How does a small helical protein grip a surface where valines and a phenylalanine lie among threonines, histidines and charged side chains? That is the problem posed by this site on a bacterial DUF4258 domain-containing protein.

Target: MVHRFTEHALRVLEERNILREWVELTIAEPDYEETKPDGTRHYIRSIEAYGSRYLRVVVNERSEPPKIVTVFFDRRVSRRSR

Starting 70-residue minibinder: QNERDRRIAEKFFQQVAQALKEFPVSQYAALINVYIEQYEGEGYSPNVIRLLRRKLAKANKRWVAEDAQQ

All structures and binding effects here are computed predictions, not laboratory measurements. Mutations are always in the binder, and each mutant is made from the baseline, the best design so far, which changes only when beaten.

## Mutant 1

Loop residue Phe23 touches target Thr6, Asn60 and Lys67. In helix 2, Ala30, Glu40 and Gly41 meet target Asp38, Arg76 and Arg75, respectively. What happens with Phe23Met, Ala30Pro, Glu40Ile and Gly41Asn?

Predicted binding gets far weaker. Met23 keeps only target Lys67, position 40 loses its salt bridge, and proline may distort the helix.

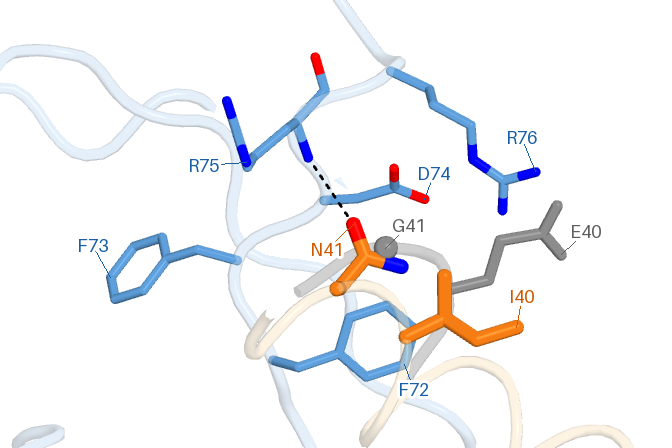
Gly41Asn and Glu40Ile near target Phe72 through Arg76, with old side chains gray, new ones orange and target residues blue. Throughout, dashed lines are the polar contacts of just the one model drawn; the text follows the consensus of the predictions, so the two can differ.

## Mutant 2

Ala19, in helix 1, rests against target His8. Which should bind more tightly, Ala19Val or the baseline?

The baseline, the model predicts. Valine adds contact with target Thr6, but binder Glu22 loses a backbone hydrogen bond to target Lys67. The branched side chain may shift the helix.

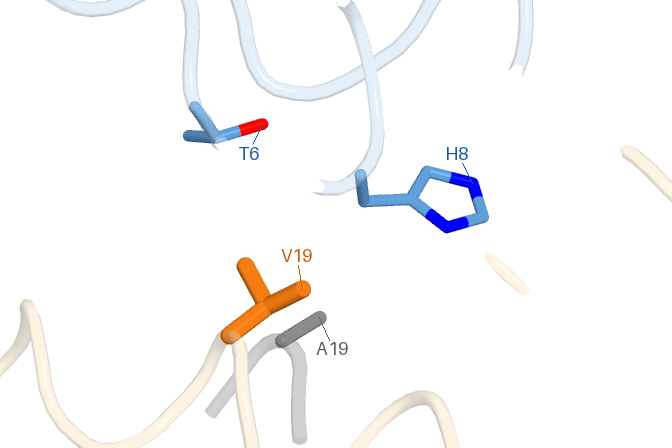
Ala19Val beside target Thr6 and His8.

## Mutant 3

Gly43, in the loop after helix 2, grazes target Arg75. Should we expect Gly43Ala to help?

Yes, improvement is expected, and this becomes the baseline. Alanine settles against that arginine, and its methyl group may also steady the loop.

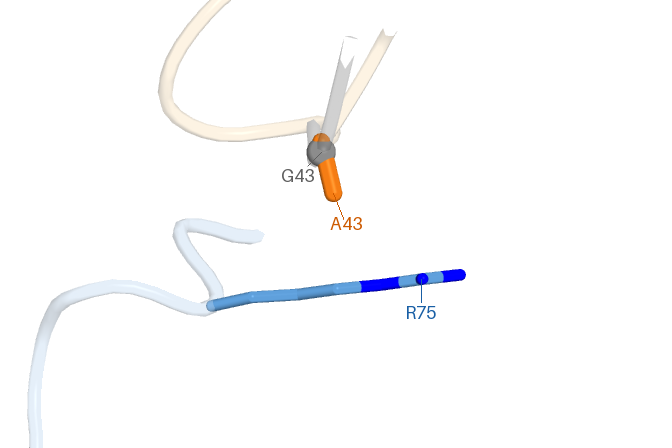
Gly43Ala beside target Arg75.

## Mutant 4

Glu22, in helix 1, hydrogen-bonds to the backbone of target Glu7 and His8. Along helix 2, Ala30, Leu31 and Glu37 meet target Asp38, Val69 and Arg76. What do Glu22Val, Ala30Met, Leu31Thr and Glu37Pro do?

Predicted binding falls sharply, with no reliable placement of the binder. Lost hydrogen bonds and a helical proline are plausible causes.

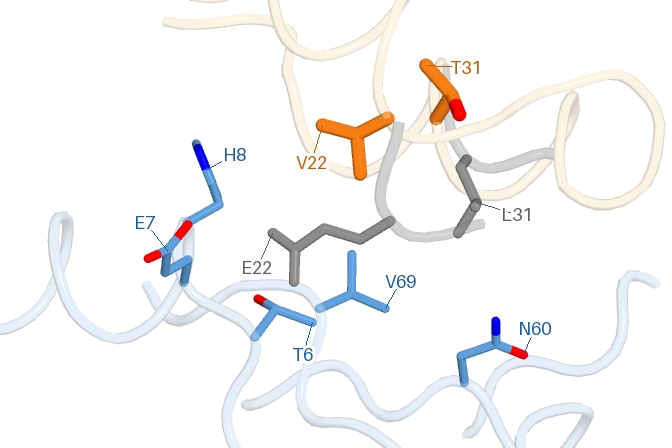
Glu22Val and Leu31Thr, laid onto the earlier pose, near target Glu7, His8 and Val69.

## Mutant 5

Glu40 forms a salt bridge with target Arg76. Does Glu40Gly or the baseline hold on better?

The baseline is predicted to. The bridge disappears, as do target contacts from binder residues 41 to 43, suggesting that glycine loosens the end of helix 2.

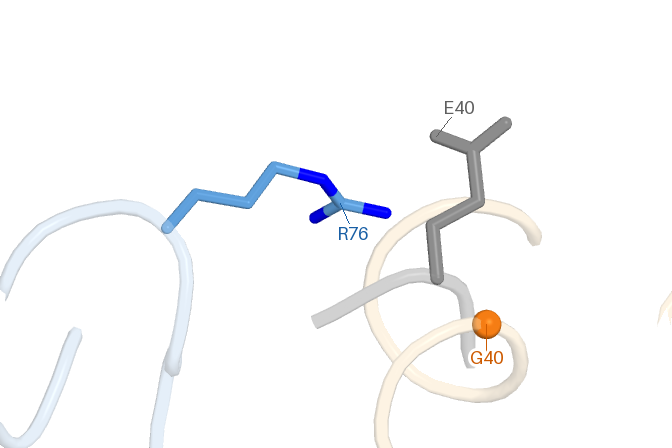
Glu40Gly near target Arg76.

## Mutant 6

Gln27, in helix 2, hydrogen-bonds to target Asn60, while Glu22, Glu40 and Gly41 engage target Glu7, Arg76 and Arg75. Would Glu22Trp, Gln27Asn, Glu40Asp and Gly41Glu improve things?

No, expect a steep decline. The model finds no convincing complex, so contacts cannot identify a culprit.

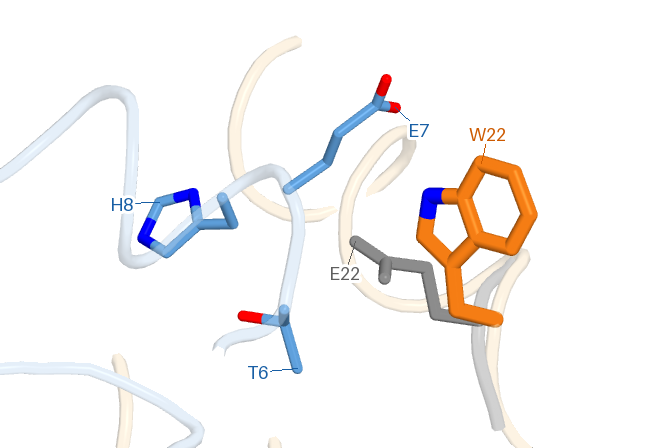
Glu22Trp, laid onto the earlier pose, beside target Thr6, Glu7 and His8.

## Mutant 7

In helix 1, Gln15 brushes target His8. Gln18 has no steady partner, nor does Arg62 in helix 3, and Glu37 pairs with target Arg76. What follows from Gln15Glu, Gln18Asn, Glu37Met and Arg62Lys?

Predicted binding is roughly unchanged. Met37 trades the salt bridge for packing against target His42, Arg56 and Phe72, while binder Glu15 nears the like-charged target Glu15. Gains and losses may cancel.

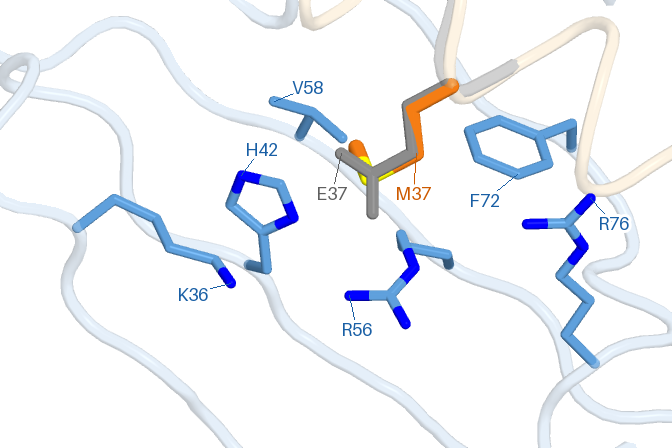
Glu37Met among target His42, Arg56, Phe72 and Arg76.

## Mutant 8

Phe23 touches target Thr6, Asn60 and Lys67; Gln38, in helix 2, meets target Thr70 and Phe72; Ala43 rests on target Arg75. The binder's Asn60, in helix 3, has no steady partner. Which wins, the baseline or Phe23Trp, Gln38His, Ala43Gly and Asn60Tyr together?

The mutant is predicted to bind more tightly and becomes the baseline, dropping the earlier alanine. Trp23 and Val34 now reach target Val69, and His38 adds target Val12. Broader hydrophobic packing may explain the gain, which comes although Glu40 loses its salt bridge.

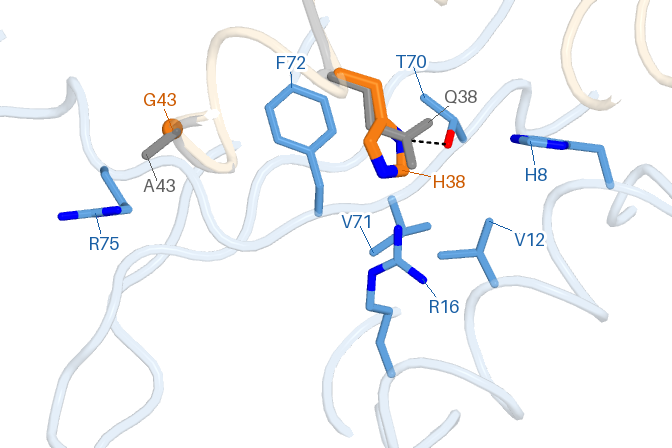
Gln38His and Ala43Gly near target Val12, Thr70, Phe72 and Arg75.

## Mutant 9

His38 contacts target Val12, Thr70 and Phe72. Should reverting it, His38Gln, help?

No, expect no meaningful change, so histidine stays. Glutamine gives up target Val12 but hydrogen-bonds to target His8 as well as Thr70. Histidine therefore probably does not account for the previous gain.

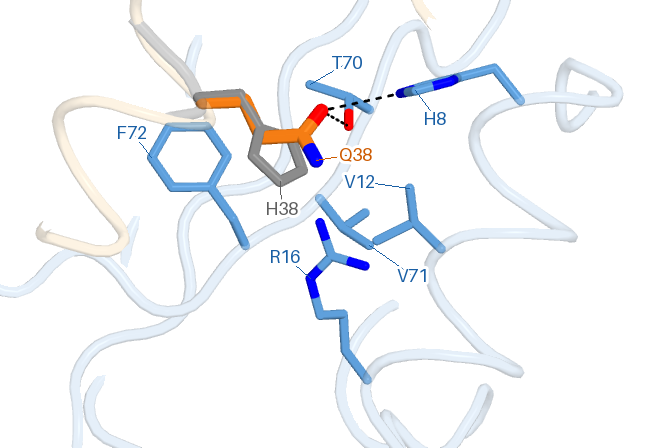
His38Gln among target His8, Val12, Thr70 and Phe72.

## Mutant 10

Gln15 skims target His8, neighbouring Val16 lacks a steady partner, and Trp23 and Glu37 reach target Val69 and Arg76. What happens with Gln15Glu, Val16Thr, Trp23Phe and Glu37Met?

Modelled binding weakens. Phe23 and Val34 miss target Val69. Since mutant 7 tolerates Gln15Glu and Glu37Met, suspicion falls on the smaller ring or on Val16Thr.

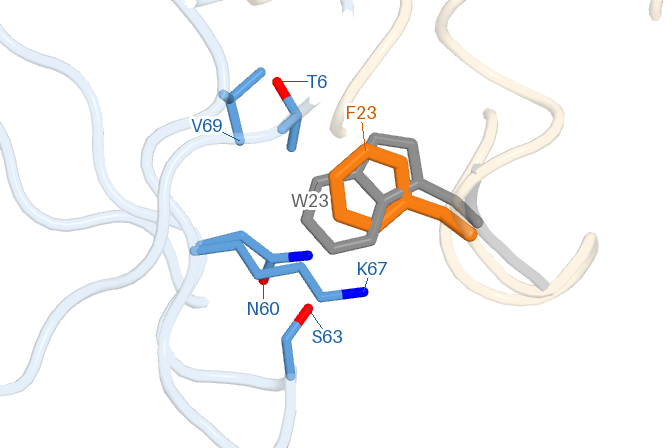
Trp23Phe among target Thr6, Asn60, Lys67 and Val69.

## Mutant 11

Return to Ala19, against target His8. Which is tighter, Ala19Arg or the baseline?

The prediction favors the baseline. Arginine hydrogen-bonds to that histidine, but binder Glu22 loses its bonds to the target backbone. As with valine, extra bulk seems to disturb this neighbour.

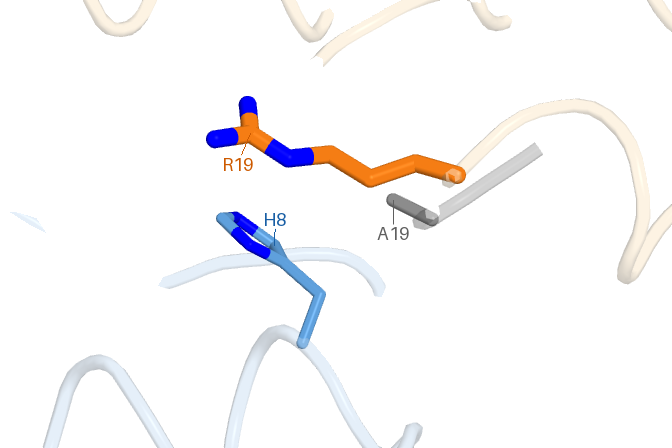
Ala19Arg beside target His8.

## Mutant 12

His38 lies against target Val12, Thr70 and Phe72. Can we expect a gain from His38Asn?

No, expect a decline. Asparagine keeps the hydrogen bond to target Thr70 but misses Val12. Glutamine misses it too, yet can reach target His8, so asparagine may be too short to compensate.

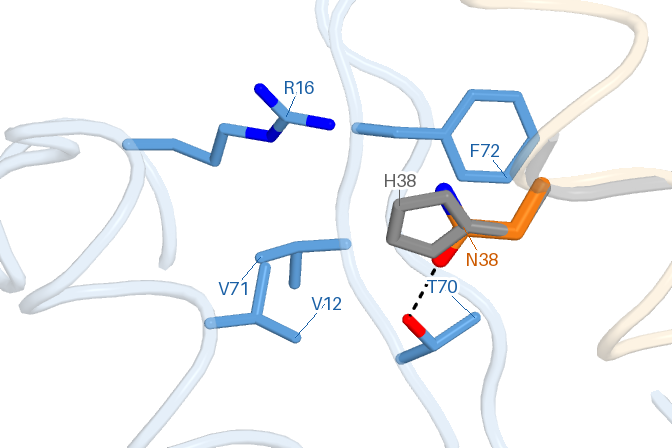
His38Asn near target Val12, Thr70 and Phe72.

## Mutant 13

Glu22, Gln27 and His38 hydrogen-bond to the target at Glu7, Asn60 and Thr70, and Glu42, ending helix 2, pairs with target Arg16. What comes of Glu22Gln, Gln27Met, His38Gln and Glu42Asp?

Computed binding is far weaker. Asp42 keeps the salt bridge, but positions 22 and 27 lose their hydrogen bonds, a likely part of the cost.

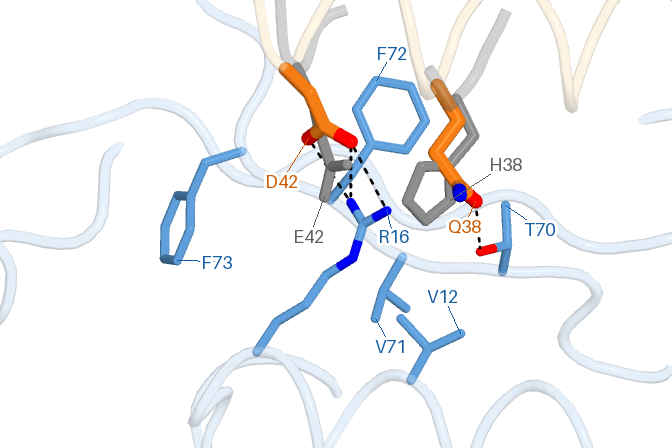
His38Gln and Glu42Asp near target Arg16, Thr70 and Phe72.

## Mutant 14

Gln15 only just reaches target His8. Which binds better, Gln15Met or the baseline?

Neither; the predictions look equivalent. Methionine merely brushes target His8 and Glu15, so this position is probably peripheral.

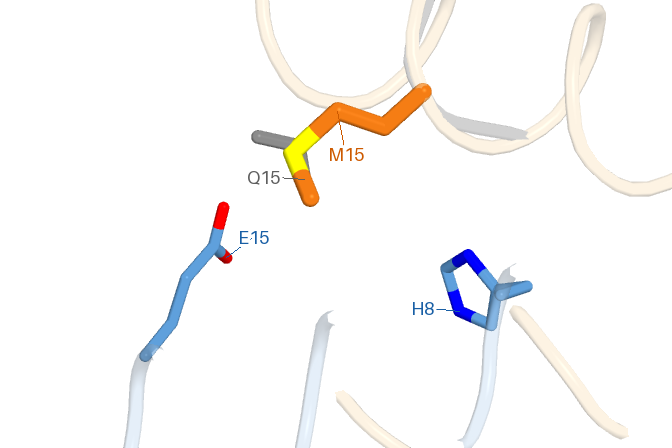
Gln15Met near target His8 and Glu15.

## Mutant 15

Trp23 and Val34 share target Val69, His38 holds target Thr70, and Ser26, early in helix 2, has no steady partner. Should Trp23Leu, Ser26Asn, Val34Phe and His38Gly help?

No, expect a large decline, with no dependable bound arrangement. Shrinking positions 23 and 38 may leave gaps, while Phe34 may crowd the interface.

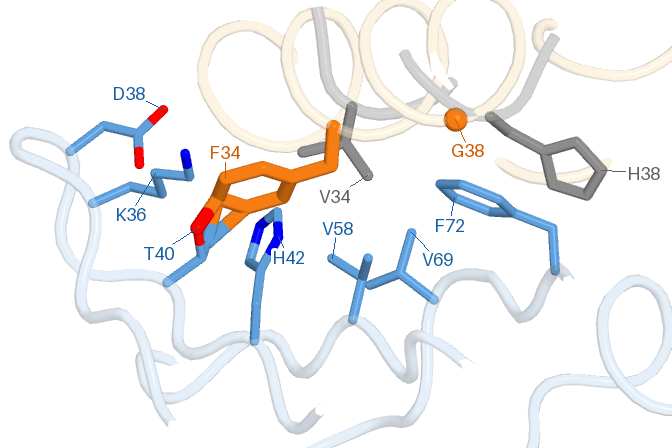
Val34Phe and His38Gly near target Val58, Val69 and Phe72.

## Mutant 16

Glu22 bonds to the backbone of target Glu7 and His8, placing an acid near an acid. What happens with Glu22Lys?

Predicted binding gets much weaker. Lysine forms a salt bridge with target Glu7, but the backbone bonds vanish and Trp23 slips off target Val69. Glutamate probably caps the start of the target helix, accepting hydrogen bonds as lysine cannot.

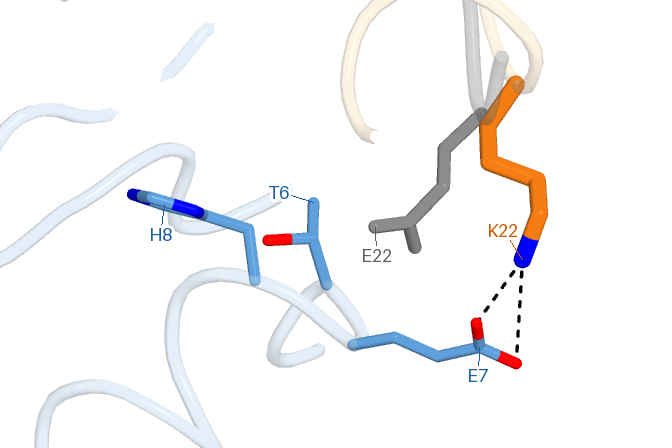
Glu22Lys beside target Thr6, Glu7 and His8.

## Mutant 17

Trp23, Glu37 and His38 meet target Val69, Arg76 and Thr70; Tyr28, in helix 2, makes no lasting contact. Is the baseline tighter, or Trp23Phe, Tyr28Arg, Glu37Met and His38Gln combined?

The baseline, by prediction. Binder Tyr35 gains a hydrogen bond to target Val69's backbone, but Phe23 and Val34 lose that valine. This again implicates the smaller ring without isolating it.

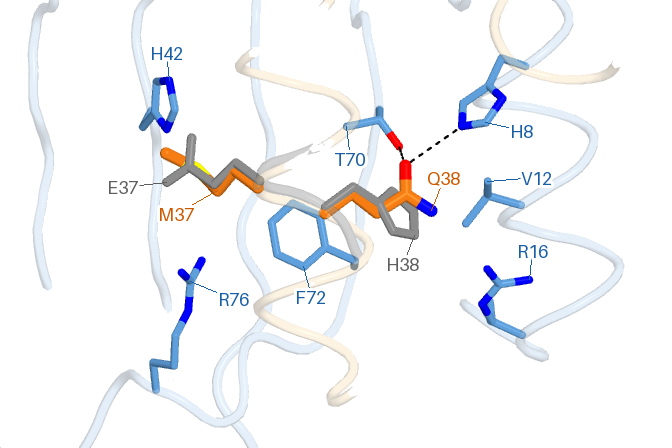
His38Gln and Glu37Met near target His42, Thr70, Phe72 and Arg76.

## Mutant 18

Trp23 spans target Thr6, Asn60, Lys67 and Val69. Would Trp23Gly improve the binder?

No, expect a severe decline. The binder can no longer be placed reliably, suggesting that this side chain anchors it.

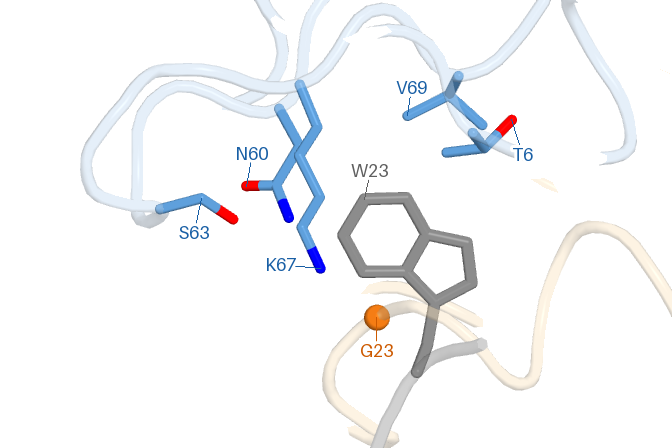
Trp23Gly among target Thr6, Asn60, Lys67 and Val69.

## Mutant 19

In helix 2, Leu31 and Val34 cover target Val69, Glu37 pairs with target Arg76, and Tyr39 lacks a steady partner. What happens with Leu31Phe, Val34Ile, Glu37Gly and Tyr39Trp?

Predicted binding drops greatly. Phe31 adds target Asn60, Ile34 exchanges target Val69 for Thr40, and position 37 loses its salt bridge. Crowding and a floppier helix may both contribute.

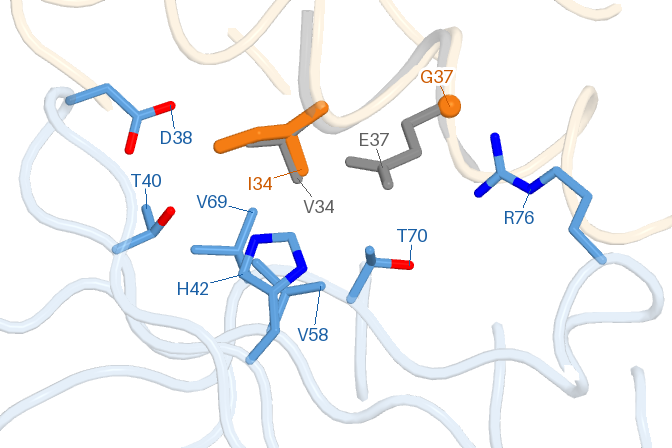
Val34Ile and Glu37Gly near target Thr40, Val58, Val69 and Arg76.

## What this target wants

The best design is mutant 8, predicted to bind far better than the start. It carries Phe23Trp, Gln38His and Asn60Tyr.

Final sequence: QNERDRRIAEKFFQQVAQALKEWPVSQYAALINVYIEHYEGEGYSPNVIRLLRRKLAKAYKRWVAEDAQQ

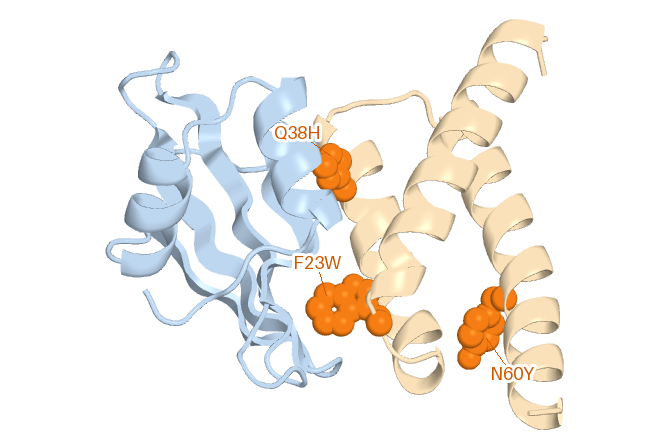
The final complex, target pale blue and binder pale orange, with side chains that differ from the start as orange spheres.

The predictions favor a large aromatic at binder position 23, probably tryptophan, joining Leu31, Val34 and Tyr35 around target Val69. They favor glutamate at 22 for the target's backbone, a small alanine at 19, and histidine or glutamine at 38 for target Thr70 and Phe72. Gln27 and Glu42 supply polar links to target Asn60 and Arg16, though neither is tested alone.

They disfavor bulk at 19, lysine at 22, the shorter asparagine at 38, and glycine at 23 or 40. A new salt bridge or hydrogen bond seems a poor bargain when it costs Glu22's hold on the target backbone.